# Nanobody mutations against a Brevibacillus helix-turn-helix protein

The target is a helix-turn-helix domain-containing protein from Brevibacillus, and the sequence shown may be one domain of it.

Target sequence: MQKEISSTITTEERPFYVILEQAKQGDTAALEQVLEHLEPYMKYLANYINMPREDSIQEMKVKFIEILKNNGHL

Its binding site is mostly helical and rich in aromatic and aliphatic side chains. The binder is a nanobody of 117 residues.

Starting binder sequence: EVQLVESGGGLVQPGGSLTLSCAASGFTFSDYAMAWYRQAPGKKRELVAFITGLGYALYMDSVKGRFTISRDNAKNSVYLQMNSLRAEDTAVYYCAAYHPDYDEDSWGQGTLVTVSS

Predicted complex (target, then binder):
């Protein structure tokens, strides 16, 4: 009799790709986690955008949210 | 340690296309975000497009719909496909790498794109 190899899927840790998929599906807590991950990038890039720093960060947040919604559609 | 070498710049007529390439070495490429910047004469260097290590891309409004950034992590390369070029796109284009955990960036030497009729 062959041993059955048990595949156990743990849900105790959520890889970032899972958080990304939840954000694409509209989970607001997951979306906040994605934006927190992107925050260092947005702060860095704001130095190279010709608009006030707070406005550029807000625009980048909007753009990333739109990208996530579009990938969720497609 | 990080080295970035841009190529593909040149002279092109308005409405034309160019593909810029940037070859990277000296680091774990997939850990870095990559970007293209440009600097026209007498102007500040400005962001054009940005791509995360996972492949999510962001574009400035001035190039959205005309330019496409992409990366090939197996080849340690990032690309900028530029279509429907305009005179205002004339600039030196720079490839850059950014690592958020170390708050460090590295820059290439630049490649000149001239759009002129």
């Amino acid at each position: 009799m062959q041993k059955e190899i048990s595949s156990t899927i743990t849900t105790e840790e959520r890889p970032f790709y899972v958080i990304l998929e939840q954000a694409k599906q509209g989970d607001t807590a997951a979306l906040e986690q994605v934006l927190e991950h992107l925050e260092p990038y947005m702060k860095y890039l704001a130095n190279y955008i010709n608009m006030p720093r707070e406005d550029s960060i807000q625009e980048m947040k909007v753009k990333f949210i739109e990208i996530l919604k579009n990938n969720g559609h497609l | 340690e990080v080295q970035l070498v841009e190529s593909g710049g040149g002279l092109v007529q308005p409405g034309g296309s160019l593909t810029l390439s940037c070859a990277a070495s000296g680091f774990t490429f997939s850990d870095y975000a990559m970007a293209w910047y440009r600097q026209a004469p007498g102007k500040k260097r400005e962001l054009v497009a940005f791509i995360t290590g996972l492949g999510y891309a962001l574009y400035m409004d001035s190039v959205k719909g005309r330019f496409t950034i992409s990366r090939d992590n197996a080849k340690n390369s990032v690309y900028l496909q530029m279509n429907s070029l305009r005179a205002e796109d004339t600039a030196v284009y720079y490839c850059a790498a950014y690592h958020p955990d170390y708050d460090e960036d590295s820059w290439g030497q630049g490649t000149l794109v001239t759009v002129s009729s």

Numbering is sequential along each chain and follows no antibody scheme. Initially, the binder's CDR3 loop meets target Pro40, Tyr41 and Tyr44, its CDR2 covers a patch that includes target Phe16, Leu20, Leu45 and Phe64, and its framework lies against target Tyr48 and Ile49.

Each trial mutates the current lead, the best design so far. All structures and outcomes here are computed predictions, untested by experiment.

## Trial 1: F50E

Is the F50E variant predicted to be a weaker or stronger partner for the target?

Far weaker, it appears. In the starting design, binder Phe50 in CDR2 rests against target Tyr41, Leu45 and Phe64. The variant cannot be placed reliably, probably because glutamate removes the ring and brings a charge into a nonpolar patch.

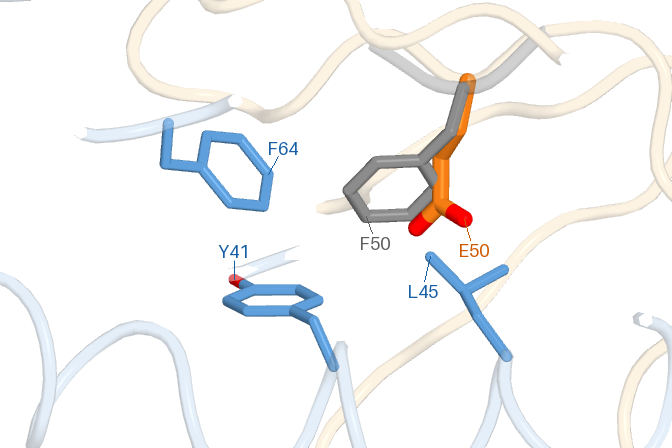
F50E is laid onto the earlier pose, with the old side chain gray, the new one orange, and target Tyr41, Leu45 and Phe64 blue. Dashes in these pictures mark polar contacts in a single prediction; the text goes by what most predictions agree on, which may be fewer bonds.

## Trial 2: Y59N and P100N

Do Y59N and P100N render the binder less effective in modelled binding?

Yes, much less effective. Binder Tyr59 in CDR2 only grazes target Lys63, whereas Pro100 in CDR3 sits against target Pro40 and Tyr41. No dependable pose emerges with the asparagines. Losing proline's nonpolar ring is a plausible cause, but this trial cannot separate the two mutations.

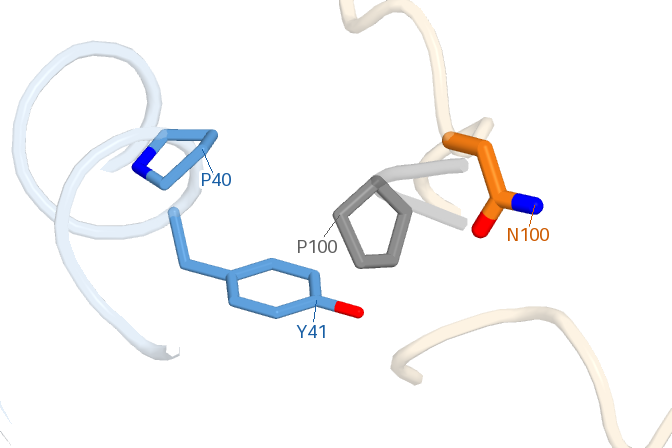
P100N is shown beside target Pro40 and Tyr41.

## Trial 3: L58F

How does L58F affect this binder compared with the current lead?

The variant is predicted to underperform it. Binder Leu58 in CDR2 fits among target Met60, Lys63 and Phe64. Phenylalanine is also hydrophobic, yet the pose becomes uncertain, suggesting that a larger, flat ring suits this space less well than a branched chain.

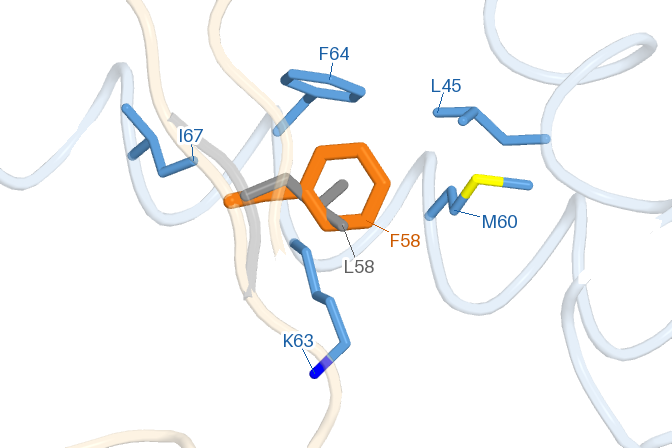
L58F is overlaid on the earlier pose near target Met60, Lys63 and Phe64.

## Trial 4: P100L

Is the P100L variant expected to hold on to the target more tightly?

Seemingly not; its predicted grip loosens greatly. Leucine could offer target Pro40 and Tyr41 a nonpolar surface, as binder Pro100 does, but no convincing complex results. Proline's compact shape, or its restraint on the CDR3 backbone, may matter more than hydrophobicity alone.

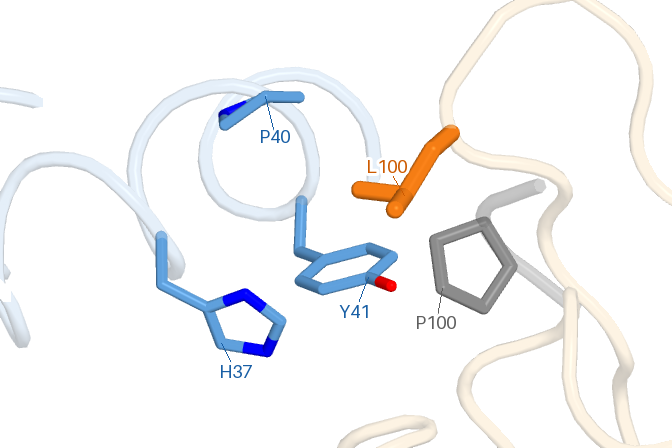
P100L appears with target His37, Pro40 and Tyr41.

## Trial 5: F50M

Does F50M make a weaker or stronger predicted partner?

Weaker, it appears. Methionine replaces the binder ring that meets target Tyr41, Leu45 and Phe64, and its own contacts are uncertain. The penalty is smaller than with glutamate, which suggests that nonpolar character helps here and a rigid aromatic face helps further.

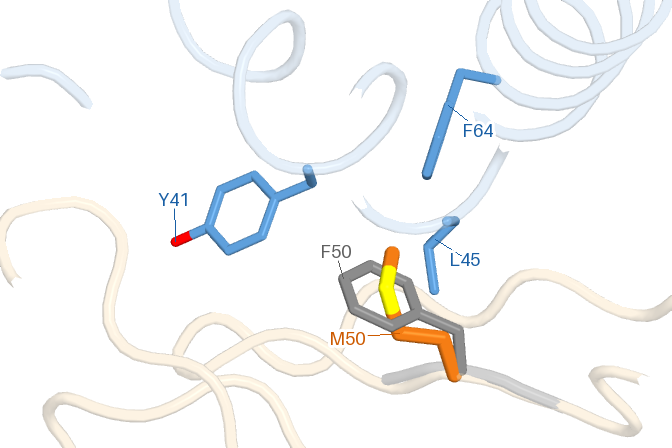
F50M is laid onto the earlier pose among target Tyr41, Leu45 and Phe64.

## Trial 6: Y56S

Does Y56S render the binder less effective at binding the target?

Yes, it is predicted to be far less effective. Binder Tyr56 in CDR2 leans on target Leu20. Small, polar serine probably cannot cover this hydrophobic surface, and the variant has no trustworthy pose.

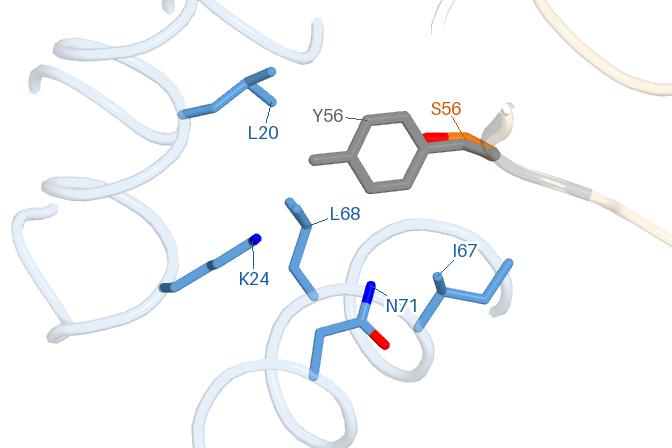
Y56S is overlaid on the earlier pose near target Leu20, Lys24, Ile67 and Leu68.

## Trial 7: Y98F

How does the Y98F variant compare with the current lead?

It probably underperforms by a wide margin. Binder Tyr98 in CDR3 lies against target Tyr41 and Tyr44. Phenylalanine lacks only the hydroxyl, yet the complex is no longer modelled with confidence. Tyr98 shows no hydrogen bond to the target, so the contacts do not explain this loss.

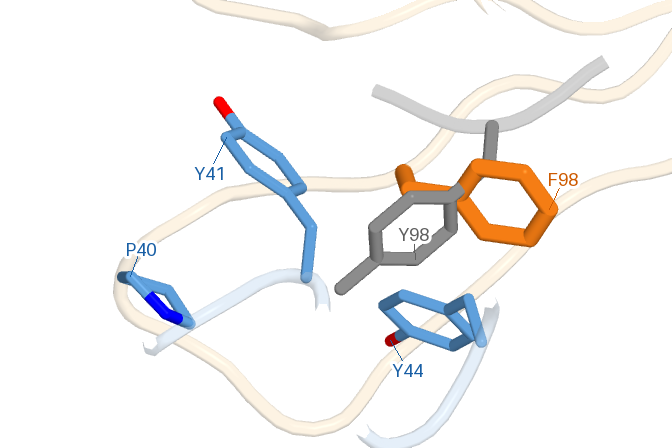
Y98F is shown with target Pro40, Tyr41 and Tyr44.

## Trial 8: D105F

Does the D105F variant hold the target more tightly in the model?

Seemingly not; its predicted grip loosens. Binder Asp105 in CDR3 both touches target Tyr44 and hydrogen-bonds to it. A phenylalanine side chain cannot form that bond, which may explain the decline, although the new arrangement is uncertain.

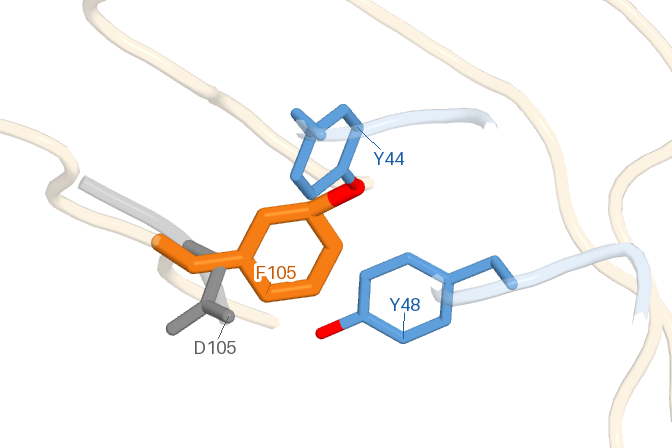
D105F appears beside target Tyr44 and Tyr48.

## Trial 9: Y98W

Is the Y98W variant computed to be a weaker or stronger partner?

Apparently neither. Binder Trp98 keeps tyrosine's contacts with target Tyr41 and Tyr44 and also reaches target Pro40, while the pose shifts. The cost of accommodating a larger ring may offset the added contact. The starting design remains the current lead.

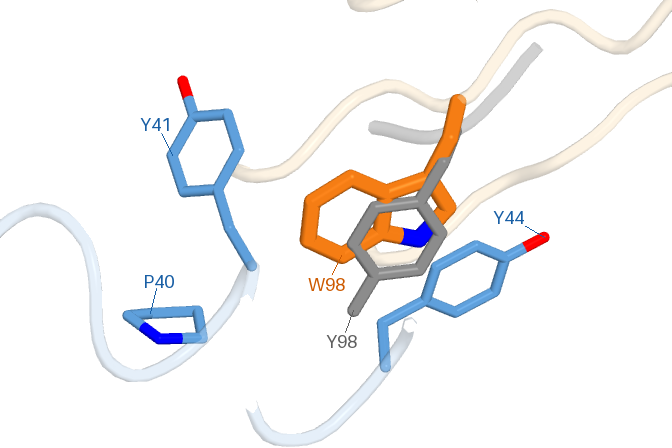
Y98W is shown against target Pro40, Tyr41 and Tyr44.

## Trial 10: L58W

Does L58W make predicted binding less effective?

Yes, far less effective. Tryptophan puts a bulky double ring where binder Leu58 meets target Met60, Lys63 and Phe64, and no reliable pose is found. The penalty grows from phenylalanine to tryptophan, as expected if space here is limited.

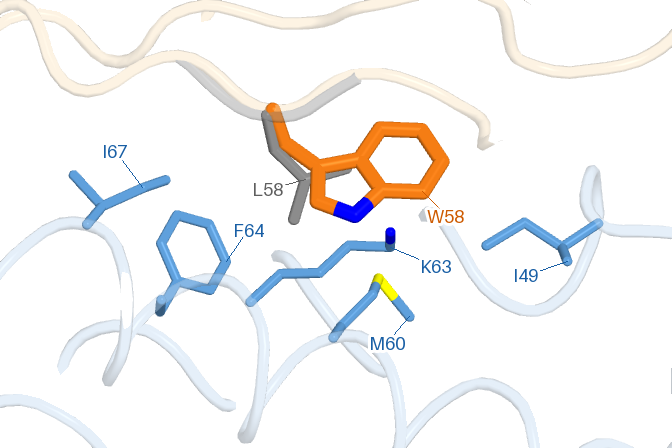
L58W is laid onto the earlier pose near target Ile49, Met60, Lys63 and Phe64.

## Trial 11: T52D and P100A

How do T52D and P100A together affect the binder relative to the current lead?

The variant probably falls far behind. Binder Thr52 in CDR2 only brushes target Leu38, while alanine at binder position 100 gives up the ring that meets target Pro40 and Tyr41. The new placement is uncertain. The result fits the other proline replacements, though a charge near target Leu38 could also contribute.

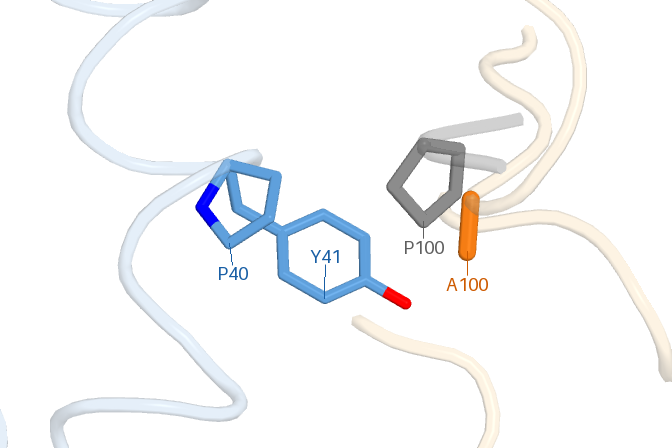
P100A is overlaid on the earlier pose beside target Pro40 and Tyr41.

## Trial 12: F50G and Y98W

Is a variant with F50G and Y98W expected to hold on more tightly?

Seemingly not; its modelled grip loosens sharply. Glycine removes the binder side chain facing target Tyr41, Leu45 and Phe64, and Trp98 can no longer be placed confidently against target Tyr41 and Tyr44. Because Y98W alone is about neutral in this background, F50G is the likelier cause.

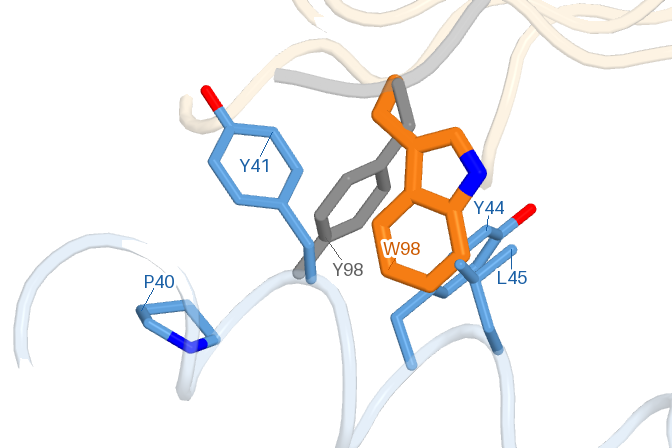
Y98W is laid onto the earlier pose with target Pro40, Tyr41, Tyr44 and Leu45.

## Trial 13: L54Y

Is the L54Y variant a weaker or stronger predicted partner?

Stronger, it appears, and it becomes the current lead. Binder position 54 in CDR2 contacts target Phe16 both before and after the mutation. Tyrosine may present a broader face to that aromatic ring than leucine does. In this design, binder Tyr56 also touches target Ile67 and hydrogen-bonds to target Lys24.

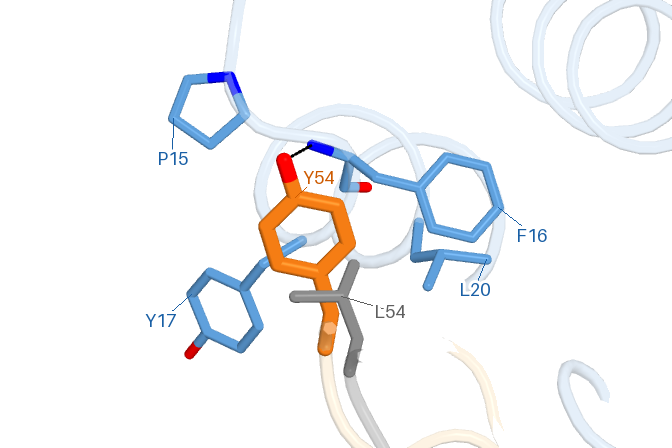
L54Y is shown with target Pro15, Phe16, Tyr17 and Leu20.

## Trial 14: Y54L and P100K

Do Y54L and P100K render the binder less effective at binding?

Yes, much less effective, according to the prediction. Y54L undoes the gain beside target Phe16, and P100K puts a long, charged chain where proline meets target Pro40 and Tyr41. No credible pose remains. Both mutations probably contribute, so the current lead keeps Tyr54 and Pro100.

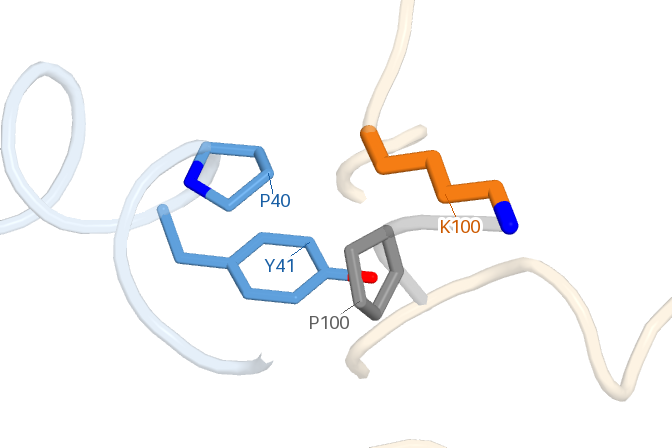
P100K appears next to target Pro40 and Tyr41.

## Trial 15: Y98W

How does Y98W fare against the current lead, which now carries Tyr54?

It probably underperforms. Binder Trp98 again adds target Pro40 to its contacts with target Tyr41 and Tyr44. However, binder Pro100 loses touch with that same proline, and binder Tyr56 loses its hydrogen bond to target Lys24. These losses may explain why a mutation that is neutral in one background carries a cost in another.

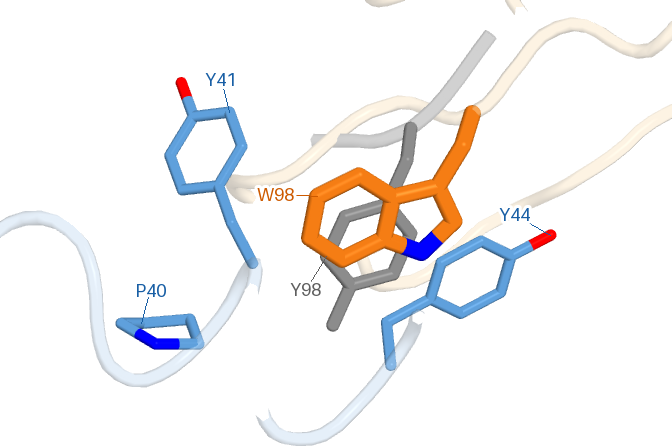
Y98W is shown among target Pro40, Tyr41 and Tyr44.

## Trial 16: Y54H

Does the Y54H variant hold on to the target more tightly in the model?

Seemingly not; its predicted grip is much looser. Histidine keeps a ring at the binder position facing target Phe16, but the pose becomes unreliable. Since leucine and tyrosine both serve better, hydrophobic surface probably matters here, and the more polar imidazole supplies too little.

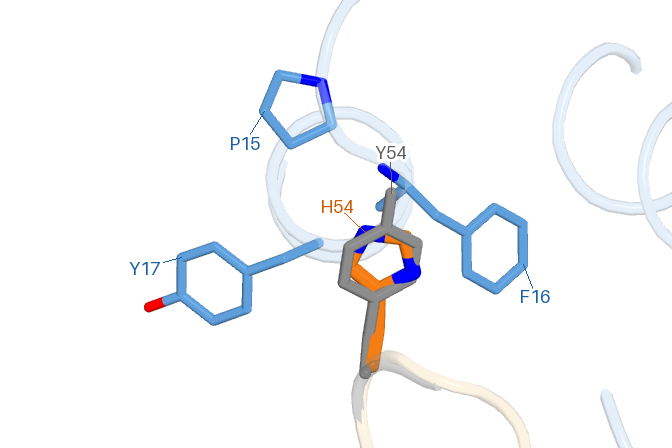
Y54H is overlaid on the earlier pose near target Pro15, Phe16 and Tyr17.

## Trial 17: Y56S

With Tyr54 present, does Y56S give a weaker or stronger predicted partner?

Far weaker, it appears. Binder Tyr56 rests on target Leu20 and Ile67 and hydrogen-bonds to target Lys24. Serine retains a hydroxyl but probably lacks the reach and nonpolar bulk to replace those interactions, and again the binder cannot be positioned reliably.

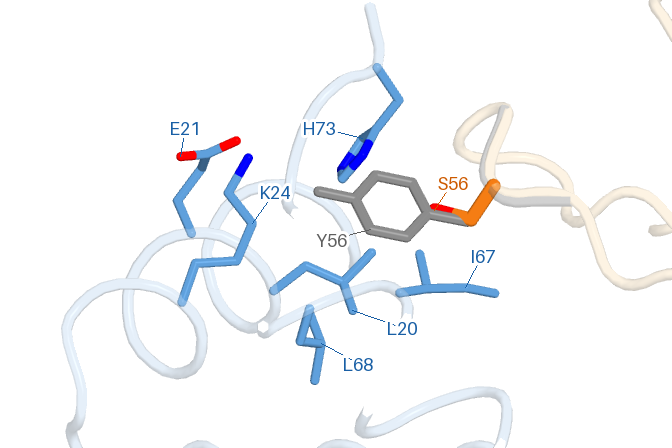
Y56S is laid onto the earlier pose near target Leu20, Lys24, Ile67 and Leu68.

## Trial 18: G53T and Y56L

Do G53T and Y56L render the binder less effective at binding the target?

No, it is predicted to be far more effective, and both mutations join Tyr54 in the current lead. Binder Leu56 trades tyrosine's contacts with target Leu20, Ile67 and Lys24 for hydrophobic contact with target Phe64 and Leu68. Binder Tyr54 also gains a contact with target His37.

Neither glycine nor threonine at binder position 53 touches the target consistently, though threonine could restrict the shape of CDR2. Leucine's fit against a nonpolar helical surface is a plausible explanation, but neither mutation is tested alone, so the credit belongs to the pair.

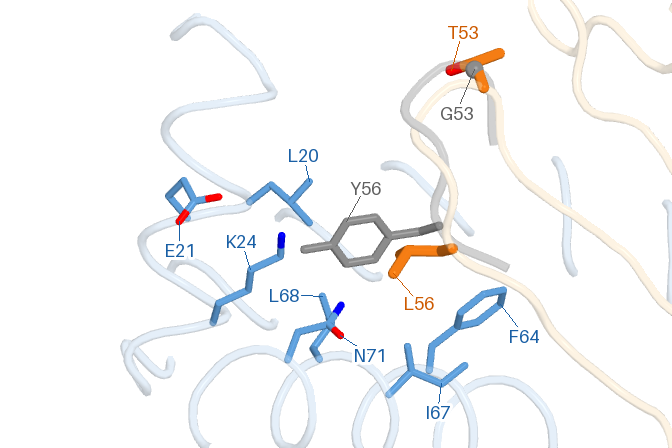
Y56L and G53T are shown with target Leu20, Lys24, Phe64, Ile67 and Leu68.

## Trial 19: L56E and Y98T

How do L56E and Y98T affect this binder compared with the current lead?

The variant probably underperforms it greatly. Binder Glu56 leaves target Phe64 and Leu68, instead touching target Leu20 and forming a salt bridge with target Lys24. Binder Thr98 still meets target Tyr41 and Tyr44, but with a smaller side chain. The salt bridge seemingly fails to compensate for lost nonpolar surface, although either mutation could be responsible.

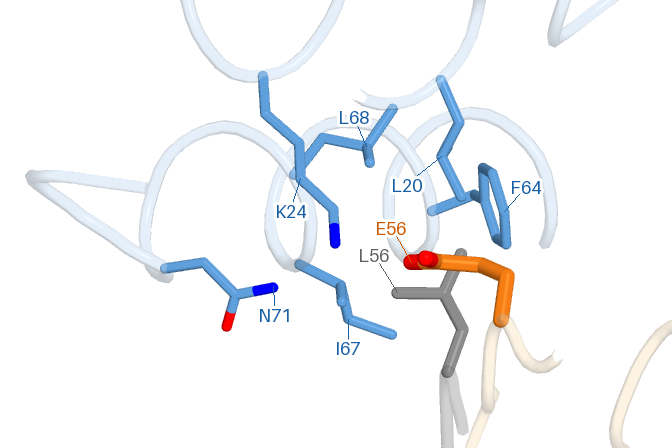
L56E appears with target Leu20, Lys24, Phe64 and Leu68.

## The design with G53T, L54Y and Y56L

The best design overall comes from trial 18. It is predicted to be far better than the start, and its interface is modelled with moderate confidence.

Final binder sequence: EVQLVESGGGLVQPGGSLTLSCAASGFTFSDYAMAWYRQAPGKKRELVAFITTYGLALYMDSVKGRFTISRDNAKNSVYLQMNSLRAEDTAVYYCAAYHPDYDEDSWGQGTLVTVSS

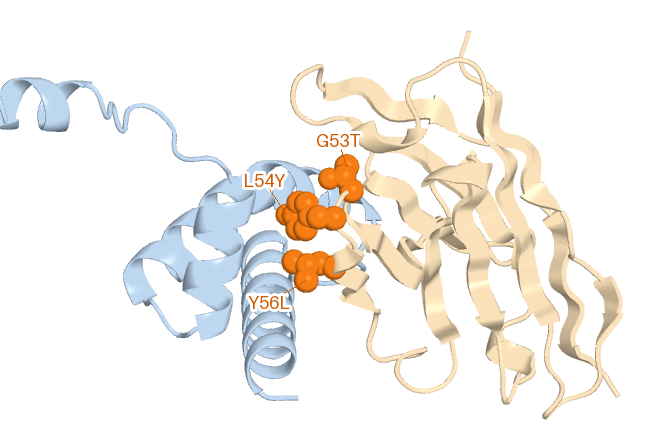
The whole final complex shows the target in pale blue and the binder in pale orange, with the side chains changed by G53T, L54Y and Y56L as orange spheres.

## What this target wants from a binder

The predictions favor a CDR2 with hydrophobic side chains of the right shape. These are aromatic Phe50 against target Tyr41, Leu45 and Phe64; Tyr54 against target Phe16, Leu20 and His37; and compact Leu58 among target Met60, Lys63 and Phe64. They also favor binder Leu56, in combination with Thr53, facing target Phe64 and Leu68.

In CDR3, they favor Tyr98 against target Tyr41 and Tyr44, Pro100 against target Tyr41, and Asp105 as a hydrogen-bond partner for target Tyr44.

Other contacts persist but are never varied. Binder Ala33 meets target Tyr41, binder Tyr37, Leu47 and Trp107 gather around target Tyr48, and Leu47 makes a backbone hydrogen bond to it. Binder Met60 touches target Ile49, while binder Asp61 forms a salt bridge with target Lys63 near the like charge of target Glu59.

The predictions argue against losing the ring at binder position 50, placing histidine at 54 or serine at 56, putting aromatic bulk at 58 or 105, and replacing Tyr98 or Pro100. Above all, they favor keeping charged and small polar side chains away from the target's hydrophobic patches.